Mutating a minibinder against holo-[acyl-carrier-protein] synthase

The target was holo-[acyl-carrier-protein] synthase from the PVC group of bacteria.

Target sequence: MQRKRRRESISGKLGLPIGCGIDVIELPRFRRALQRGGRAFVRRIFTPAEEAYAKARPRTRMLHLAGRFAAKEAVIKAISQVDPTRFVAMNQVEVRNDRWGRPHVTLRDRKKRLKVHISLSHVDTVAVATAIVVK

Starting binder sequence: MTREEVIDSVLTIMTPHFPYLDVLEILVGDIDDDEYMEEVEEFLEEVLEMLENGEDAVEYQREFIERMRRRRQ

Predicted structure:
Amino acid sequence: MQRKRRRESISGKLGLPIGCGIDVIELPRFRRALQRGGRAFVRRIFTPAEEAYAKARPRTRMLHLAGRFAAKEAVIKAISQVDPTRFVAMNQVEVRNDRWGRPHVTLRDRKKRLKVHISLSHVDTVAVATAIVVK
Amino acid sequence: MTREEVIDSVLTIMTPHFPYLDVLEILVGDIDDDEYMEEVEEFLEEVLEMLENGEDAVEYQREFIERMRRRRQ
Repeated sequence: MQRKRRRESISGKLGLPIGCGIDVIELPRFRRALQRGGRAFVRRIFTPAEEAYAKARPRTRMLHLAGRFAAKEAVIKAISQVDPTRFVAMNQVEVRNDRWGRPHVTLRDRKKRLKVHISLSHVDTVAVATAIVVK
Repeated sequence: MTREEVIDSVLTIMTPHFPYLDVLEILVGDIDDDEYMEEVEEFLEEVLEMLENGEDAVEYQREFIERMRRRRQ
């Protein structure tokens, strides 16, 4: 007997109602890898707006890029807990500051909207980001 | 495959399982060496064959990361 498919209610992996992610980036490793990869990798990781933001701040450019890199990784990890089938590229996670300087995330993968919250912090050699994603 | 296609495929396949920075370091390890990039492409082709056959390729990918890190010493 062929079983009735129950995939509508529990199909695939069960996504959580809330996801979290964390990522830690060693700035020397990040700087070296990004410099070796050049513009081809910058475009794969960052949006034009993020590149422009960092370019306008040359003394802290790598710190801004590393923080956004960590944030994107944290967001993608959090998304994977909420929807394991949703694959989001690094440059589809856009981080912009609001008028108060707080970072906000826009997902540019043209999928169902998710609520995404992030926080970033750094010291001289390390950037860290956390993310909470809510369905 | 073009070099850009190899890079994009490796990123797509590996970054769900491995930190992006770890995968990035592999891809930029010896970027100007054609033999290095051919080895990366051969690795990619093996992974794709394993996946087509229904095999789990995550441990094979981890072993490749470790091998390429040792090569850079």

All structures and all effects on binding described here came from computation, not from experiment.

The binder mutant I7T/Y20R was predicted to bind far more weakly than the starting design, which served as the first reference. In helix 1 of the binder, I7 had rested on target F41 and R44. In helix 2, Y20 had lain against target I45, F69 and M90, with a backbone hydrogen bond to E73. The mutant could not be placed reliably, probably because polar side chains suited these largely nonpolar sites poorly.

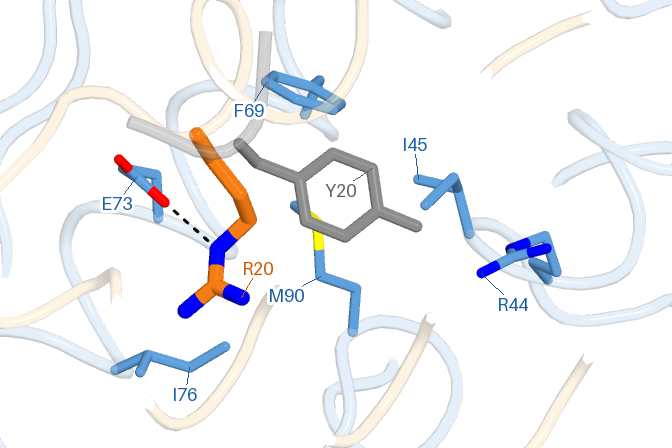
Y20R near target I45, F69, E73 and M90, with the old side chain in gray, the new one in orange and target residues in blue. Each close-up shows one of several predicted models, with close polar atoms joined by dashes; the text counts only contacts that most of the models share.

L24E/A57T was also much less likely to bind, by the model, and had no dependable bound structure. Binder L24 had covered target A33 and F41, whereas A57, in helix 4, had made no steady contact. The likelier cause was the glutamate, since burying a charge against nonpolar groups costs it its hydration.

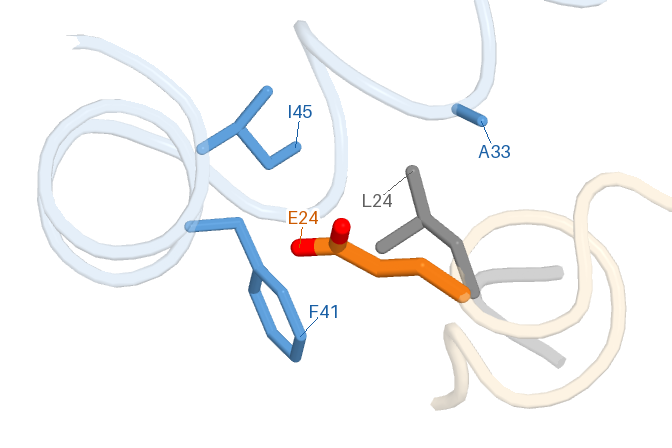
L24E, laid onto the reference's pose, beside target A33, F41 and I45.

With E4Q/L21Q, predicted affinity decreased sharply. Binder E4 had formed a salt bridge with target R44, and L21 had nestled against target R29, F30 and F69. The binder shifted, Q4 hydrogen-bonded to the backbone of target G37, and Q21 found polar partners including target D23 and the backbone of V24. The salt bridge from binder D8 to R44 and the contacts of I7 disappeared. New hydrogen bonds apparently could not repay the lost packing and charge pairing.

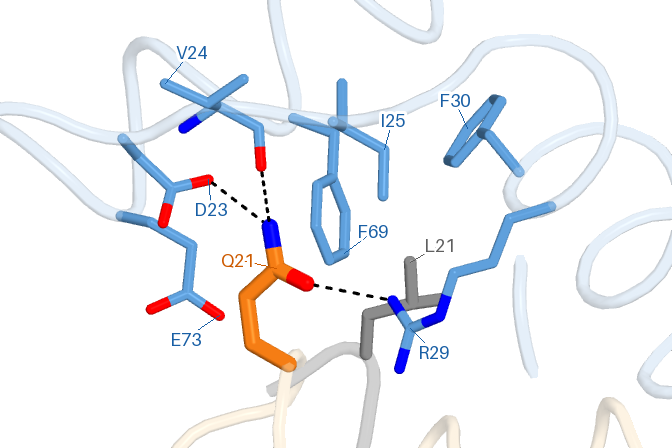
L21Q among target D23, V24, R29, F30, F69 and E73.

E4D/Y20L made a far poorer predicted binder, whose position on the target was uncertain. Both mutations were fairly conservative, but aspartate may have been too short to reach target R44, and leucine too small to replace the tyrosine ring against target I45, F69 and M90. Their effects could not be separated.

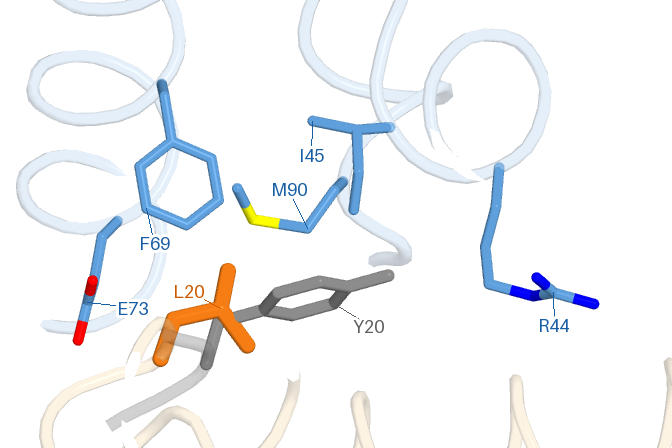
Y20L near target I45, F69, E73 and M90.

L24F was predicted to strengthen binding. The leucine had touched target A33 and F41; the phenylalanine lay against F41 alone, ring meeting ring. The binder also resettled, bringing its T12 onto target V88 and its T15 and P16 onto target I76, while its I7 left F41 and R44 and its L21 left F30. The benefit may therefore have come from the new seating as much as from the aromatic pairing. This mutant became the reference.

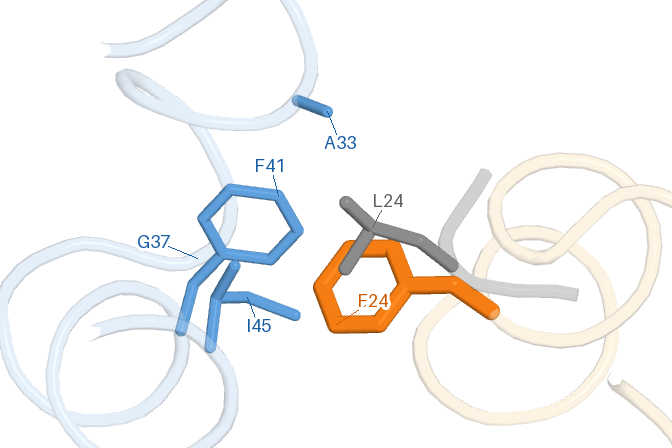
L24F beside target A33, G37, F41 and I45.

I13Y/R67E was predicted to be very harmful. Binder I13, in helix 1, had only grazed target F87, and Y13 found no steady partner. Position 67, in helix 4, had none before or after. The binder moved, pulling its T12 off target F87 and V88 and its T15 off I76. That loss may have explained the result, but which mutation caused it was unclear.

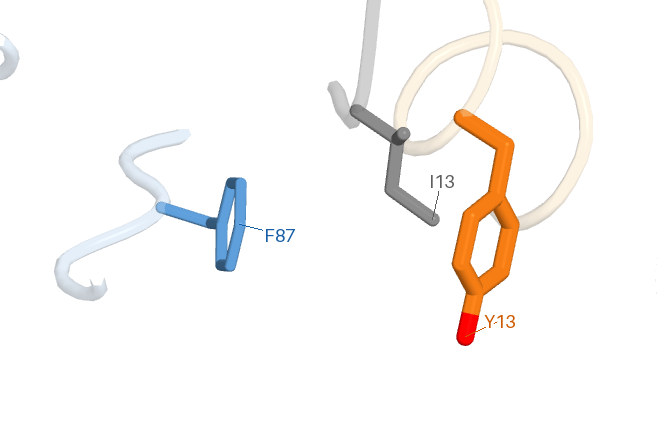
I13Y near target F87.

T15I alone lowered predicted affinity. The threonine, in binder helix 1, had touched target I76, and the isoleucine reached M90 as well. Elsewhere, however, binder L21 lost target A33, and binder L51 lost target F87. The larger side chain perhaps disturbed the fit of the surrounding interface more than its extra contact was worth.

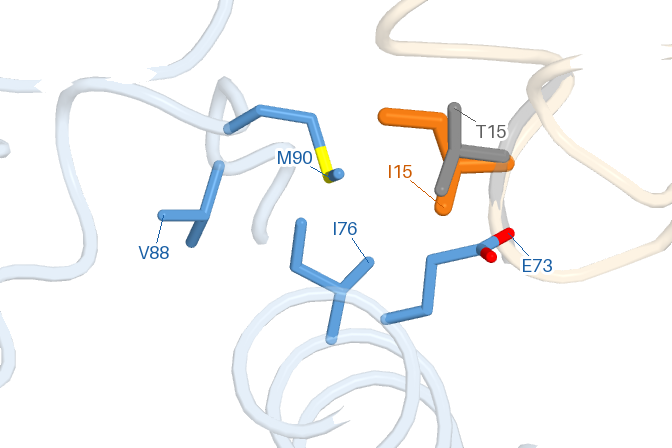
T15I among target E73, I76, V88 and M90.

By the model, E4K/L21F was far less likely to bind, and no trustworthy complex emerged. Lysine put a positive charge where binder E4 had paired with target R44. Phenylalanine put a rigid ring where L21 had fitted among target I25, R29, A33, F41 and F69. Repulsion, crowding or both could have been responsible.

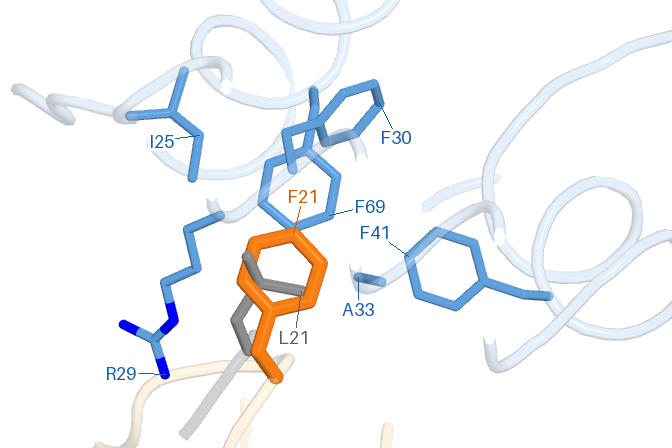
L21F among target I25, R29, F30, A33, F41 and F69.

S9K/I65L was a better predicted binder. Neither position, in binder helices 1 and 4 respectively, touched the target steadily before or after, so contacts did not explain the gain. Lysine and leucine generally favor helices more than serine and isoleucine do, which might have steadied the fold. Both mutations were carried into the new reference.

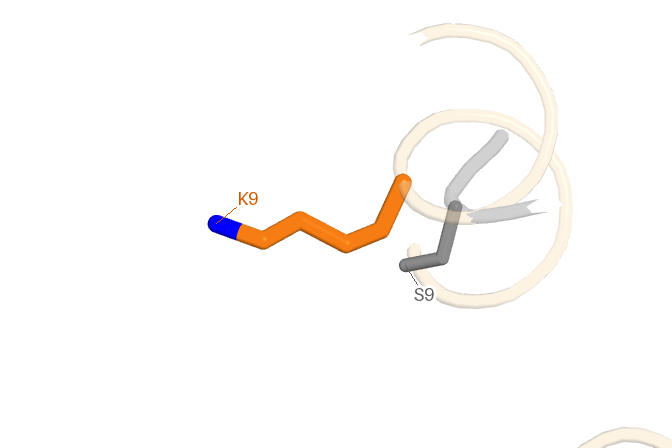
S9K, with no target residue close enough to be drawn.

Predicted affinity fell steeply with T12A/T15I. Binder T12 had lain along the target loop residues F87, V88 and A89, but alanine retained only F87. I15 again added target M90 to I76, while binder P16 lost F87 and binder F24 gained target R44. The penalty exceeded that of T15I in the earlier reference, suggesting that the threonine's hold on the loop mattered.

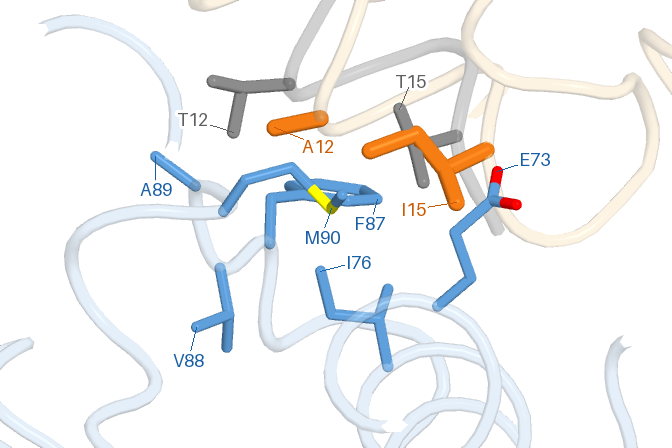
T12A/T15I near target I76, F87, V88, A89 and M90.

E25T/N53D was predicted to weaken binding. Binder E25, in helix 2, had formed a salt bridge with target R29, and threonine made no steady contact. In helix 3, D53 paired with target R3, where asparagine had had no partner, and binder P16 again lost target F87. A salt bridge near the target's N-terminus seemed a poor exchange for one beside the main nonpolar patch.

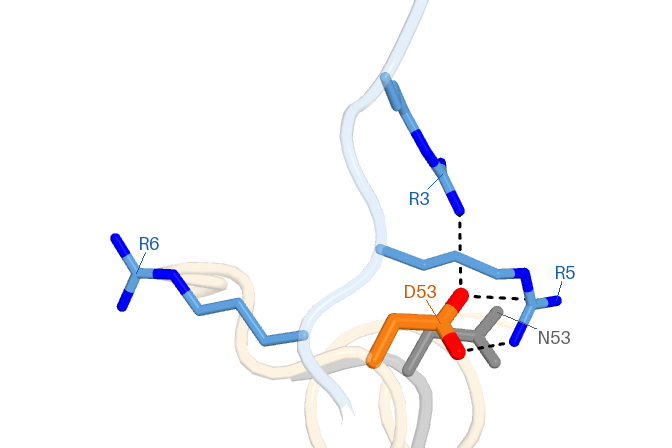
N53D near target R3, R5 and R6.

L21Y/E25N was a much poorer predicted binder, and the model found no convincing placement for it. Tyrosine brought bulk and a hydroxyl group into the mostly nonpolar site of binder L21, while asparagine removed the charge that had paired with target R29. Either could have hurt, and both positions had appeared in earlier unfavorable mutants.

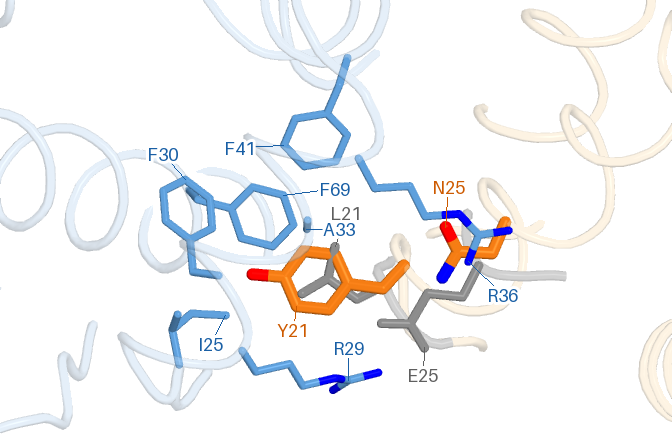
L21Y/E25N near target I25, R29, F30, A33, F41 and F69.

On its own, E4Y was predicted to be harmful. The tyrosine leaned on target R44 in place of the glutamate's salt bridge. Binder F24 also gained contact with R44, but binder Y20 no longer pressed against target E73. Although aromatic rings can stack on arginine, an opposite charge appeared to serve better here.

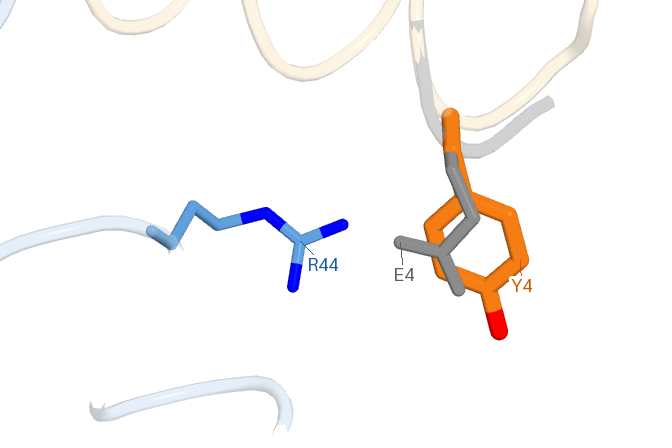
E4Y beside target R44.

I13V/E25K was predicted to weaken binding greatly. Binder V13 settled against target F87, which isoleucine had only brushed, but K25 lost the salt bridge to target R29, and binder Y20 lost its packing against target E73. Reversing the charge next to an arginine was the more plausible cause, though it was not tested alone.

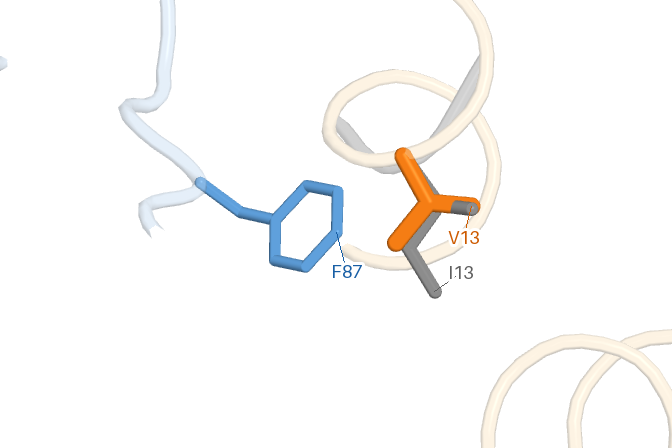
I13V beside target F87.

For E4D/F24K, predicted affinity dropped drastically, and the binding mode was unresolved. The mutations shortened the binder's acidic partner for target R44 and replaced the ring lying on target F41 with a charged chain. Together with the L24E mutant, this suggested that position 24 tolerated neither sign of charge, although each mutant carried a second change.

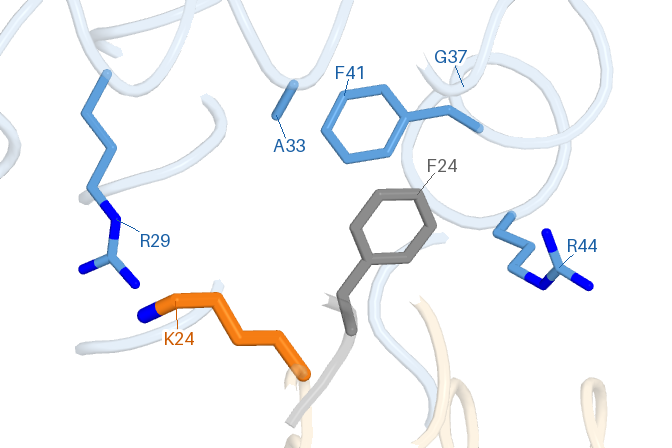
F24K, laid onto the reference's pose, near target R29, A33, F41 and R44.

I13Y/F24W was predicted to strengthen binding. Where binder F24 had touched only target F41, the broader tryptophan spanned A40, F41 and R44. Binder Y13 now rested on target F87, which I13 had scarcely reached. The wider aromatic coverage plausibly helped, but neither mutation could be credited alone. The result did show that Y13, unfavorable in combination with R67E, could be accommodated in another background. Both mutations were kept.

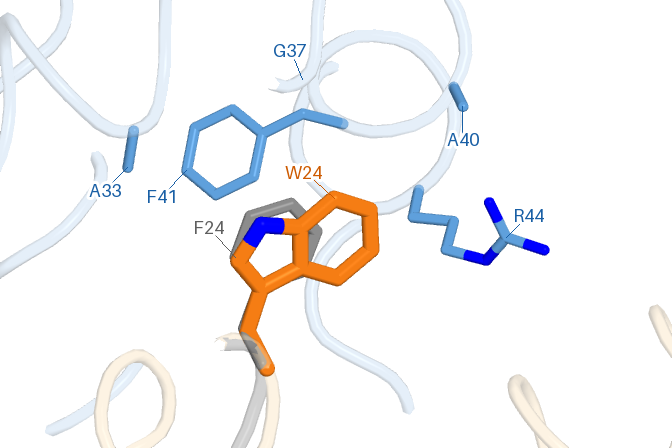
F24W beside target A33, G37, A40, F41 and R44.

This mutant was the best design overall. It differed from the start by S9K/I13Y/L24W/I65L, had a confidently modelled interface, and was a far better predicted binder.

Final binder sequence: MTREEVIDKVLTYMTPHFPYLDVWEILVGDIDDDEYMEEVEEFLEEVLEMLENGEDAVEYQREFLERMRRRRQ

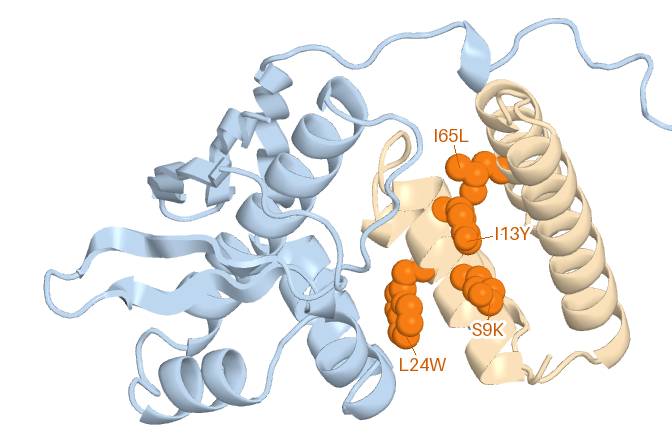
The final complex, with the target in pale blue, the binder in pale orange and side chains that differ from the start as orange spheres.

Taken together, the predictions favored a nonpolar core on binder helix 2: tyrosine at position 20 against target I45, F69 and M90, leucine at 21 among target I25, A33, F41 and F69, and a large aromatic residue at 24 over target F41. A second patch, comprising binder T12, Y13, T15, P16 and L51, covered target I76, F87 and V88, with threonine preferred to isoleucine at 15. Around these patches, the model favored acidic side chains facing the target's arginines, with binder E4 paired to R43 and R44, D8 to R44, and D22 and E25 to R29.

The changes to avoid, by these predictions, were charge at position 20 or 24, a smaller residue at 20, a polar or aromatic residue at 21, alanine at 12, and loss or reversal of the negative charge at 4 or 25. Most of these were seen only in double mutants, so the firmest evidence was for phenylalanine over leucine at 24, threonine over isoleucine at 15, and glutamate over tyrosine at 4.